# Designing a nanobody against a bacterial helix-turn-helix domain

Our target was a bacterial helix-turn-helix domain protein.

Target sequence: MPVIDVKATGNNIKNIIRSKGFKISDVQARCGFNTPQAIFKWMRGDAVPTIDNLIILADMFDTPIDKIIIVTRI

Starting nanobody, numbered sequentially along its chain: DVQLVESGGGLVQAGGSLRLSCAASGFTFRAYRMYWGRQAPGKGREWVSGISSLGSRTAYASSVKGRFTISRDNAKNTLYLQMNNLKPEDTALYYCVKGDVYPGASLGSIGPGSYWGQGTQVTVSS

In silico complex, binder last:
């Protein structure tokens, strides 16, 4: 059964942001967030981005959703 | 407020070159896919070229491929279109376009909800 690895996904988002030269504020602005709290939750592995947020991230990062989320089997 | 200010248009002889610029403000430029569109006299608006947010991928209409080059400078919030080997059929009002976000959005089309600038006129004489 495939499941999203929330912690690995958060690390991947963090790594993409850093390696591509984005700032947290870029992601915050693009997603329309009033604070960066949701982004920090993703990066810690406390939450997975919503589907709407993943669409935004994929466009912004120029990276397909299946290369942003990390899936594992249980 | 979103602003897109195009410049660099003008009258040019067939076979000549022009470089269009678009100064962007009022949004996080580096976080958005951008396009050039154009509208020839008496015709609808059409997609010309697209570029990803960081500039790593580009796409071109078949009629301009090999002649036009889209680029961006995210440090200067500026989008460019280098137009070489211009033809009379390239005569149009050229628009800078801020892309929208939708599932399946692509560099090869301008989606609904995109924001268009006022345009800069390019006229190619024979």
């Amino acid at each position: 059964m495939p499941v999203i690895d929330v912690k690995a996904t958060g690390n991947n988002i963090k790594n993409i942001i850093r390696s591509k030269g984005f700032k947290i504020s870029d992601v915050q602005a693009r997603c329309g967030f009033n604070t960066p709290q949701a982004i920090f939750k993703w990066m810690r592995g406390d939450a997975v981005p919503t589907i709407d947020n993943l669409i935004i991230l994929a466009d912004m990062f120029d990276t397909p959703i299946d290369k942003i989320i990390i899936v594992t089997r249980i | 407020d979103v602003q897109l200010v195009e410049s660099g248009g003008g009258l040019v002889q067939a076979g000549g070159s022009l470089r269009l610029s678009c100064a962007a403000s009022g949004f996080t430029f580096r976080a958005y896919r951008m396009y050039w569109g154009r509208q020839a006299p008496g015709k609808g608006r059409e997609w010309v070229s697209g570029i990803s947010s960081l500039g790593s991928r580009t796409a071109y209409a078949s009629s301009v491929k090999g002649r036009f080059t889209i680029s961006r400078d995210n440090a200067k919030n500026t989008l460019y279109l280098q137009m070489n080997n211009l033809k009379p059929e390239d005569t149009a009002l050229y628009y800078c376009v801020k892309g929208d976000v939708y599932p399946g959005a692509s560099l090869g089309s301008i989606g609904p909800g995109s924001y268009w600038g006022q345009g800069t006129q390019v006229t190619v004489s024979s």

Every structure and every effect on binding here was a computed estimate, and nothing was measured.

## 1. Arginine 33 to glutamate

We began in the nanobody's first binding loop, CDR1, by changing arginine 33 to glutamate. The arginine had formed a salt bridge with the target's Asp59.

For binding, the mutation was predicted to be detrimental. No reliable complex emerged, probably because two negative charges now faced each other.

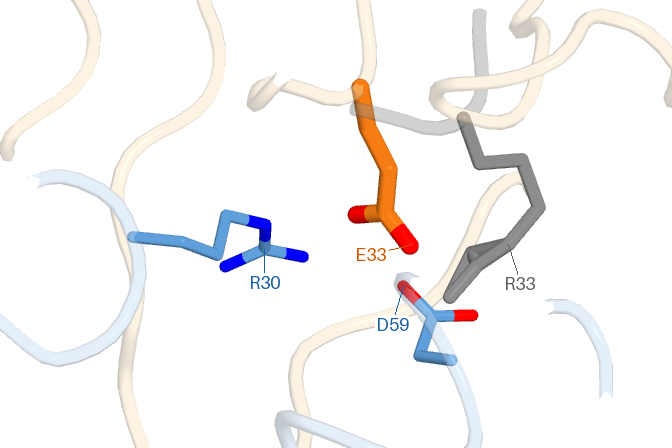
Arginine 33 to glutamate near the target's Arg30 and Asp59, with the old side chain gray, the new one orange and target residues blue. The close-ups each come from a single predicted structure, whose polar contacts are dashed; the text counts only contacts that most of the models share.

## 2. Alanine 31 to phenylalanine

Next came alanine 31 to phenylalanine, also in CDR1. The alanine had rested against the target's Arg30 and hydrogen-bonded to it through its backbone.

The computed verdict was neutral, and the parent sequence, our best design so far, stayed unchanged. The ring reached the target's Phe22, Asp26, Arg30 and Met60, and the binder's Ser52 and Ser56 gained bonds to target Asp62. But the backbone bond went, as did binder Thr28's contact with target Asp26 and binder Arg30's bond to target Gly21. Gains and losses apparently cancelled.

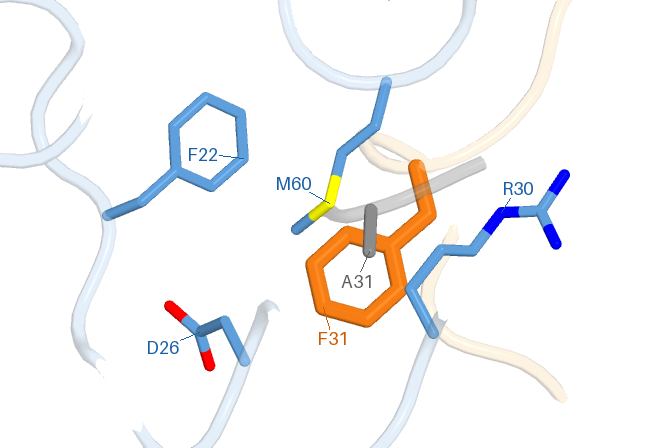
Alanine 31 to phenylalanine, with the target's Phe22, Asp26, Arg30 and Met60.

## 3. Alanine 31 to tyrosine

We then tried alanine 31 to tyrosine, at that same contact with the target's Arg30.

This rendered the binder less potent in the prediction, and its placement became uncertain. Since phenylalanine had been tolerated, the extra hydroxyl may have lacked room or a partner.

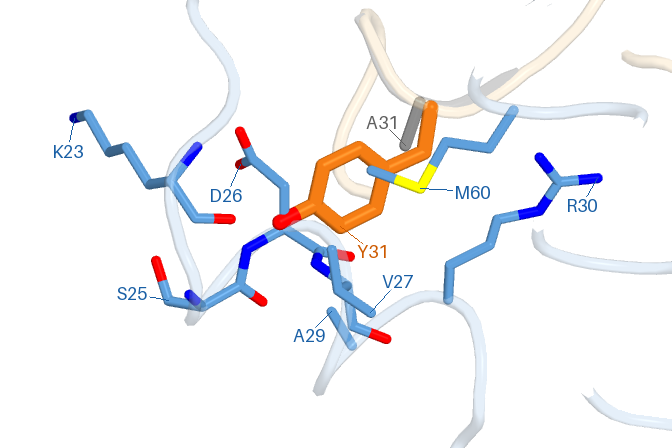
Alanine 31 to tyrosine, overlaid on the parent's pose, with target residues including Asp26, Arg30 and Met60.

## 4. Arginine 33 to glutamine

Back at the salt bridge to the target's Asp59, we changed arginine 33 to glutamine.

The mutation was expected to weaken binding, and gave no dependable pose. Glutamine is uncharged, so repulsion alone seemed insufficient to explain the glutamate result.

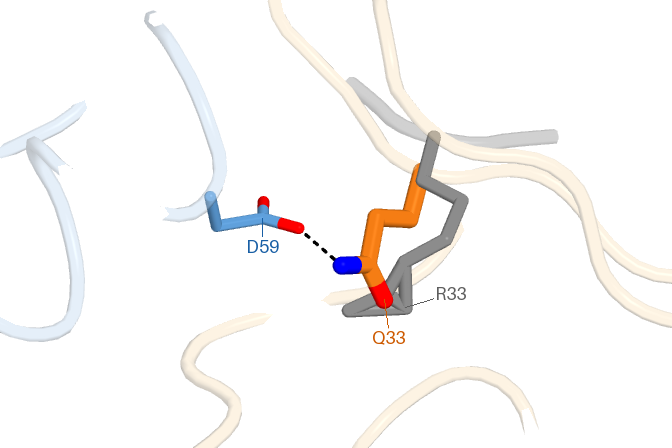
Arginine 33 to glutamine, with the target's Asp59.

## 5. Tyrosine 32 to proline

Next door we changed tyrosine 32 to proline. The tyrosine had lain against the target's Arg30.

Predicted binding strength shrank, with no clear docking arrangement. An aromatic ring is a good partner for arginine, and proline may have both removed that surface and distorted the loop.

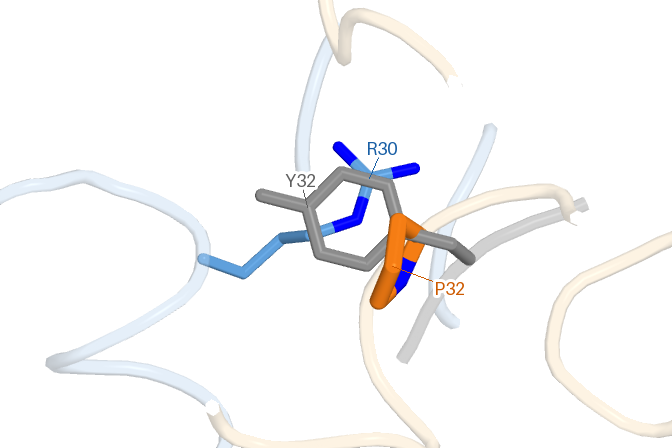
Tyrosine 32 to proline, with the target's Arg30.

## 6. Arginine 33 to phenylalanine

Arginine 33 to phenylalanine put a ring in place of the partner of the target's Asp59.

Built from the parent sequence, this variant was modelled as the weaker binder, without a trustworthy pose. Acidic, polar and aromatic replacements had all lost ground, suggesting that the positive charge mattered.

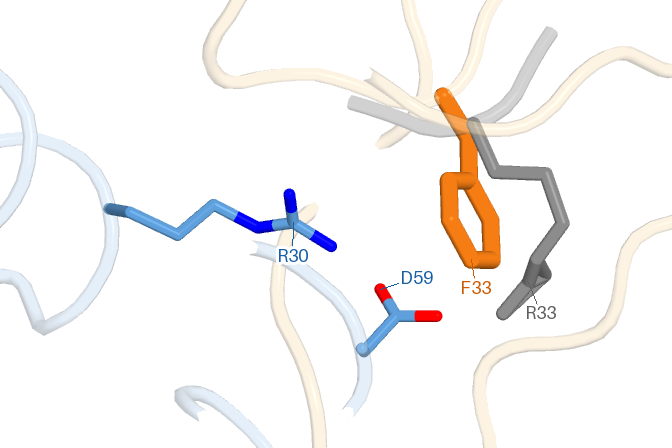
Arginine 33 to phenylalanine, with the target's Arg30 and Asp59.

## 7. Valine 101 to leucine

In CDR3 we changed valine 101 to leucine. The valine had touched Ile56 on a target helix.

The mutation was predicted to be beneficial, and it entered the parent sequence. Leucine spread across the target's Ile55, Ile56 and Asp59, its extra reach probably covering this largely hydrophobic patch better. The binder's Ser52 and Ser56 also gained bonds to target Asp62, and its Ser53 settled against target Met60, though its Ala31 stopped packing against target Arg30.

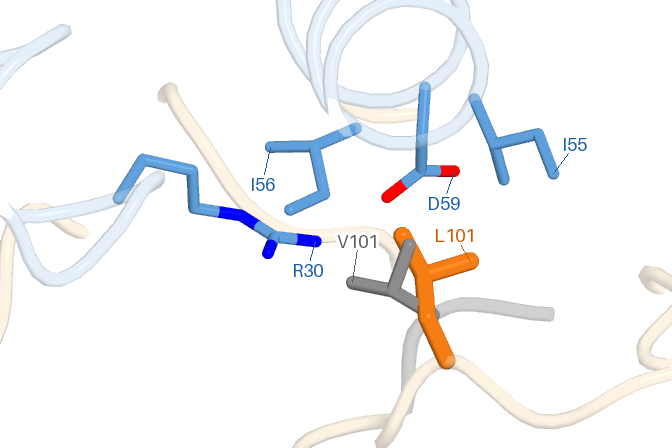
Valine 101 to leucine, with the target's Arg30, Ile55, Ile56 and Asp59.

## 8. Arginine 30 to serine

Now we changed the binder's own arginine 30, in CDR1, to serine. It had hydrogen-bonded to the backbone of the target's Gly21, leaned on Phe22 and formed a salt bridge with Asp26.

The computed verdict was a large loss, with no convincing complex. Serine was presumably too short to cover the ring or reach the backbone.

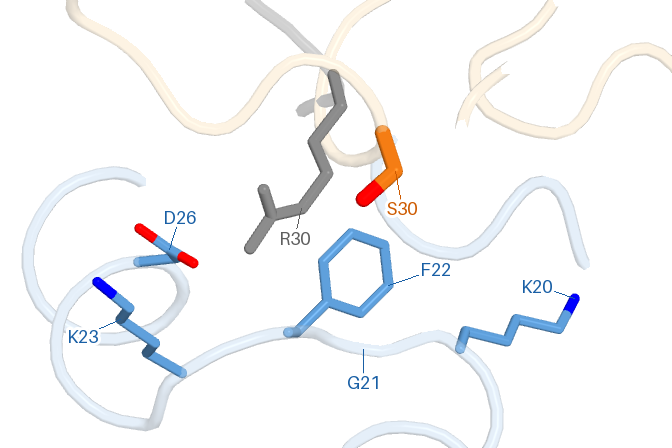
Arginine 30 to serine, with target residues including Gly21, Phe22 and Asp26.

## 9. Serine 53 to threonine

In CDR2 we tried serine 53 to threonine. The serine had hydrogen-bonded to the backbone of the target's Asp59 and Met60, while nestling against Met60.

This left the binder less potent in the model. Threonine kept the Met60 contacts but lost the Asp59 bond, and the binder's Leu54 and Ser56 each loosened their hold on target Asp62. The added methyl may have nudged a closely fitted loop.

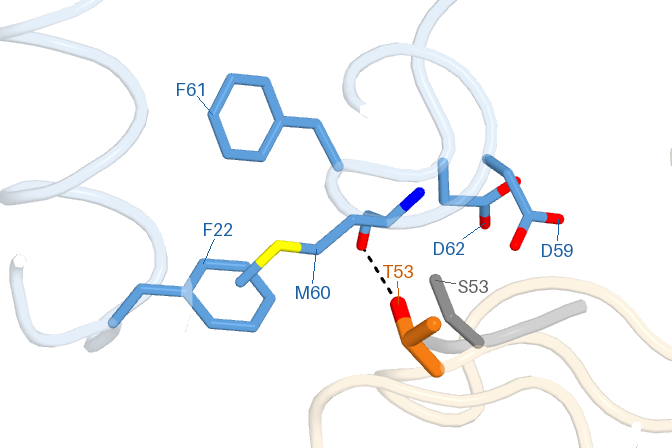
Serine 53 to threonine, with target residues including Asp59, Met60 and Asp62.

## 10. Leucine 101 to tyrosine

Leucine 101 to tyrosine replaced the residue covering the target's Ile55, Ile56 and Asp59.

The mutation was expected to weaken binding. Tyrosine retained only Ile55, and a new salt bridge from the binder's Asp100 to target Arg30 did not compensate. The flat, bulky ring probably fitted this patch less well than leucine.

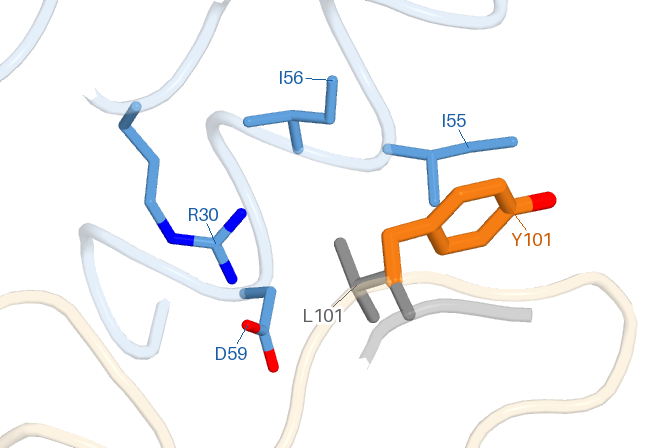
Leucine 101 to tyrosine, with the target's Arg30, Ile55, Ile56 and Asp59.

## 11. Leucine 54 to lysine

In CDR2 we changed leucine 54 to lysine. The leucine had touched the target's Lys20, Phe22 and Asp62, with its backbone bonded to Asp62.

Predicted binding strength shrank sharply, and the pose became unreliable. Lysine likely packed less well here, and would have brought a positive charge near target Lys20.

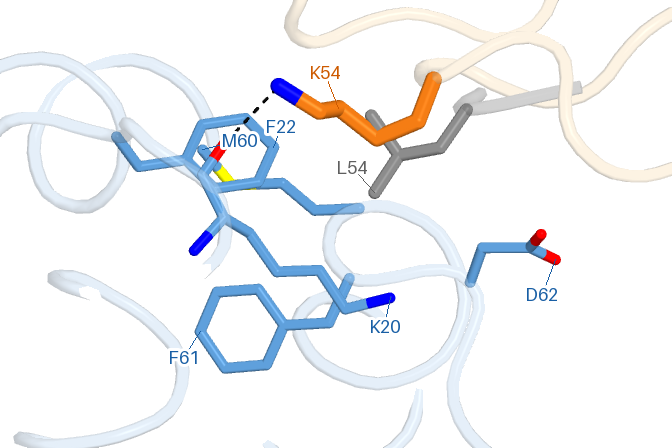
Leucine 54 to lysine, with target residues including Lys20, Phe22 and Asp62.

## 12. Serine 56 to aspartate

Further along CDR2 came serine 56 to aspartate. Both the serine's side chain and its backbone had hydrogen-bonded to the target's Asp62.

Against the parent sequence, this was modelled as a far weaker binder, with no settled placement. Trading a hydrogen-bond donor for a negative charge probably repelled Asp62.

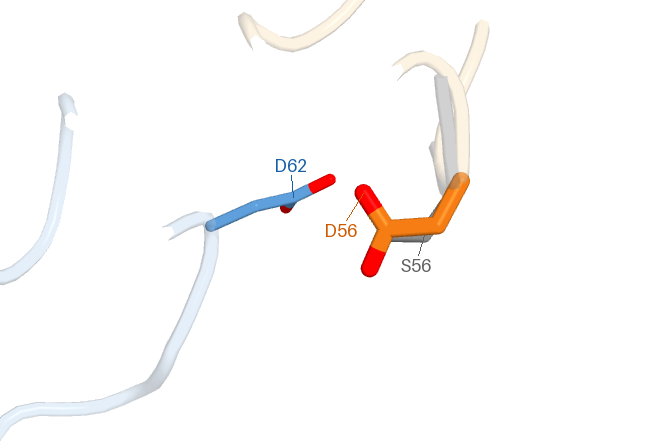
Serine 56 to aspartate, overlaid on the parent's pose, with the target's Asp62.

## 13. Serine 53 to lysine

We returned to the residue bonded to the backbone of the target's Asp59 and Met60, changing serine 53 to lysine.

The mutation was predicted to be highly detrimental, and no credible complex formed. Despite the acidic neighbors, there was probably no room for so long a side chain.

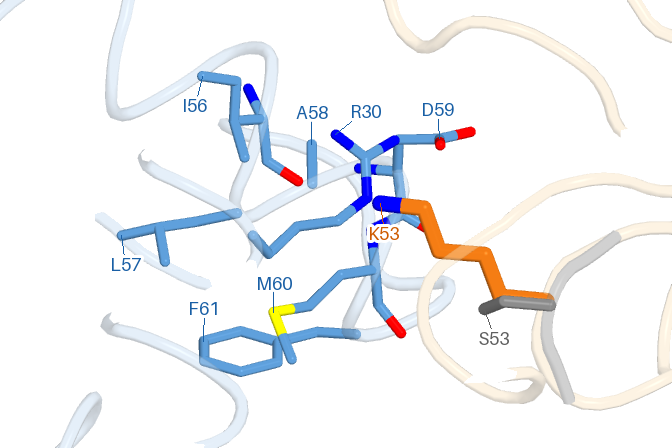
Serine 53 to lysine, overlaid on the parent's pose, with target residues including Ile56, Asp59 and Met60.

## 14. Serine 53 to alanine

Serine 53 to alanine removed just the hydroxyl facing that same stretch of target backbone.

The computed verdict was a loss. Alanine still touched the target's Met60, but the hydrogen bonds vanished. Binder Ser56 also lost its backbone bond to target Asp62, although binder Arg57 gained packing there. The position seemed to need both small size and a hydroxyl.

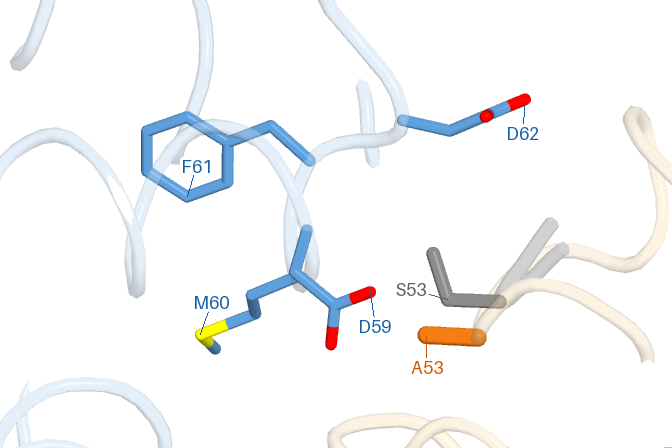
Serine 53 to alanine, with target residues including Asp59, Met60 and Asp62.

## 15. Arginine 30 to histidine

We next changed the binder's arginine 30 to histidine, at its contacts with the target's Gly21, Phe22 and Asp26.

This rendered the binder more potent in the prediction, and histidine joined the parent sequence. It kept the Gly21 bond and the Phe22 packing, while giving up the salt bridge. The binder's Thr28 now bonded to target Asp26, its Gly55 backbone bonded to target Asp62, and its Ala31 again touched target Arg30, though its Ser53 stopped packing against target Met60. A compact ring able to donate a hydrogen bond apparently served better than a long charged chain.

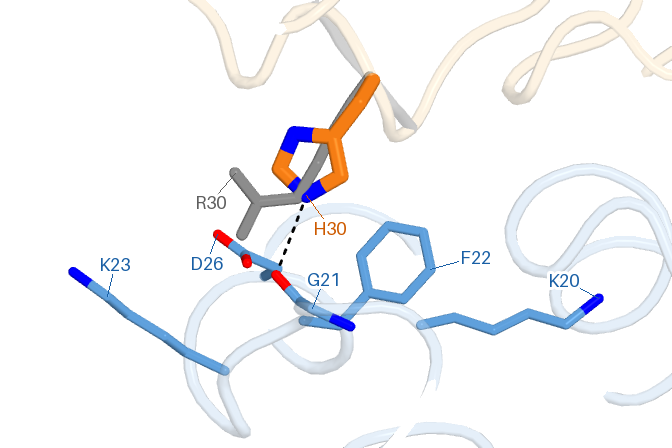
Arginine 30 to histidine, with target residues including Gly21, Phe22 and Asp26.

## 16. Histidine 30 to leucine

Histidine 30 to leucine replaced the residue that bonded to the target's Gly21 and lay against Phe22.

The mutation was expected to weaken binding. Leucine kept Phe22 but could not bond to Gly21. Binder Thr28 lost its bond to target Asp26, and binder Leu54 and Gly55 lost theirs to target Asp62, although binder Ser53 regained its packing with target Met60. Hydrophobic contact alone seemed not to be enough.

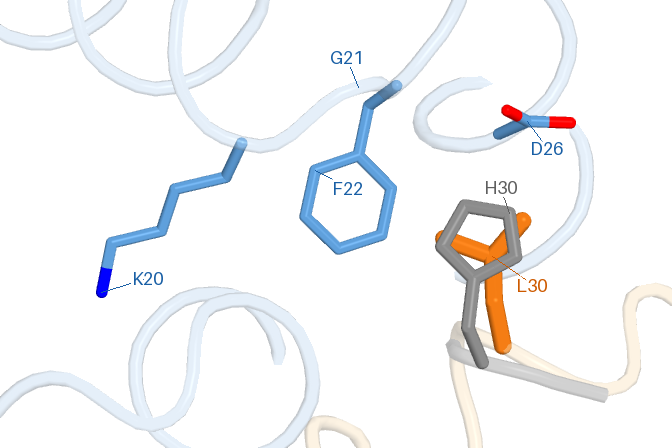
Histidine 30 to leucine, with the target's Lys20, Gly21, Phe22 and Asp26.

## 17. Serine 52 to asparagine

In CDR2 we tried serine 52 to asparagine. The serine had hydrogen-bonded to the target's Asp62.

Modelled binding strength fell steeply, leaving no dependable pose. Asparagine can donate hydrogen bonds too, so its size or geometry probably disturbed the arrangement around Asp62.

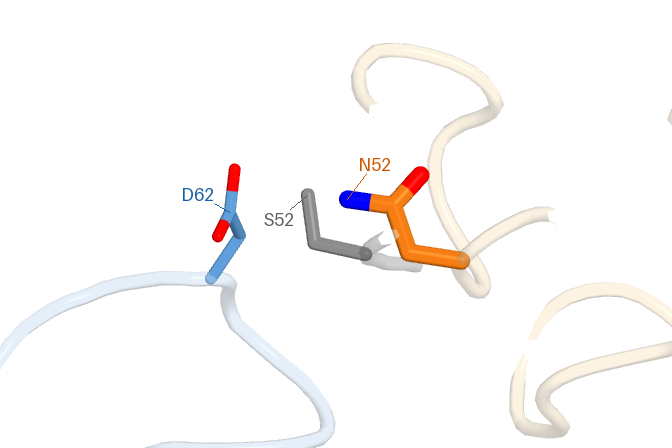
Serine 52 to asparagine, with the target's Asp62.

## 18. Leucine 54 to asparagine

Leucine 54 to asparagine revisited the contact with the target's Lys20, Phe22 and Asp62.

Compared with the parent sequence, this was predicted to be a much weaker binder, and could not be placed reliably. An uncharged residue of similar size had now suffered as lysine did, pointing to a need for hydrophobic character.

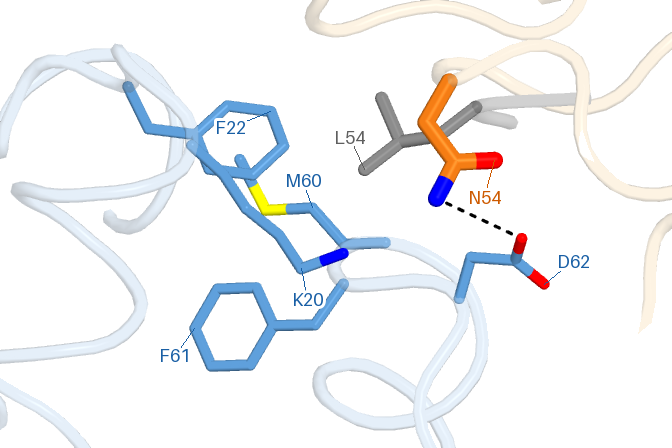
Leucine 54 to asparagine, with target residues including Lys20, Phe22 and Asp62.

## 19. Glycine 104 to serine

In CDR3 we changed glycine 104 to serine. The glycine had made no consistent contact with the target.

The mutation was predicted to be beneficial, and was carried forward. Serine made no lasting contact either, but the binder's Tyr102 gained packing with target Ile55, and its Pro103 with target Ile56. Binder Ala31 shifted its packing from target Arg30 to Phe22. Direct contacts did not explain the gain; perhaps replacing a flexible glycine reshaped the loop.

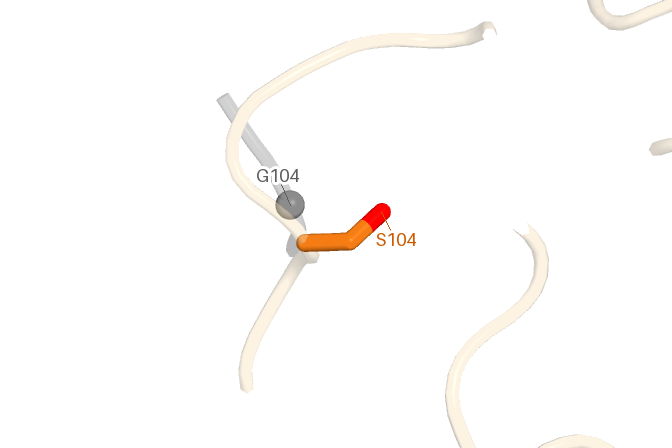
Glycine 104 to serine, with no target residue close enough to be drawn.

## What this target wanted from a binder

The best design combined three mutations: valine 101 to leucine, arginine 30 to histidine and glycine 104 to serine. It was predicted to bind far better than the starting nanobody, with a confidently modelled interface.

Final sequence: DVQLVESGGGLVQAGGSLRLSCAASGFTFHAYRMYWGRQAPGKGREWVSGISSLGSRTAYASSVKGRFTISRDNAKNTLYLQMNNLKPEDTALYYCVKGDLYPSASLGSIGPGSYWGQGTQVTVSS

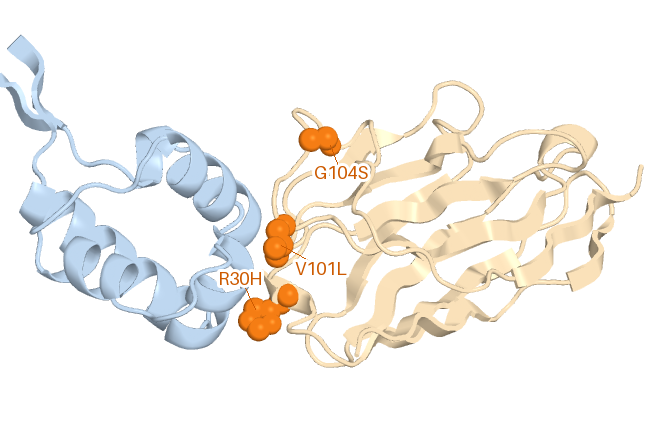
The final complex, with the target pale blue, the binder pale orange and the side chains that differ from the start as orange spheres.

In CDR1, the predictions favored a hydrogen-bond donor at position 30 that could reach the target's Gly21 backbone and cover Phe22, with histidine the best tried. They favored keeping Tyr32 against target Arg30, and Arg33 paired with target Asp59. Position 31 accepted alanine or phenylalanine.

In CDR2, they favored small hydroxyl side chains: Ser53 for the backbone of target Asp59 and Met60, and Ser52 and Ser56 for target Asp62. That aspartate was also held by the binder's Arg57 and the backbone of its residues 54 to 56. Position 54 did best with hydrophobic leucine, beside target Lys20.

In CDR3, they favored leucine at 101 and serine at 104. In the final model, Leu101 had moved to the target's Arg30, while the binder's Tyr102 and Pro103 covered target Ile55 and Ile56, with Tyr102 also bonding to target Asp52.

The predictions argued against acidic residues facing the target's Asp59 or Asp62. On the binder, they disfavored extra bulk at 52 or 53, polar side chains at 54, proline at 32, and tyrosine at 31 or 101.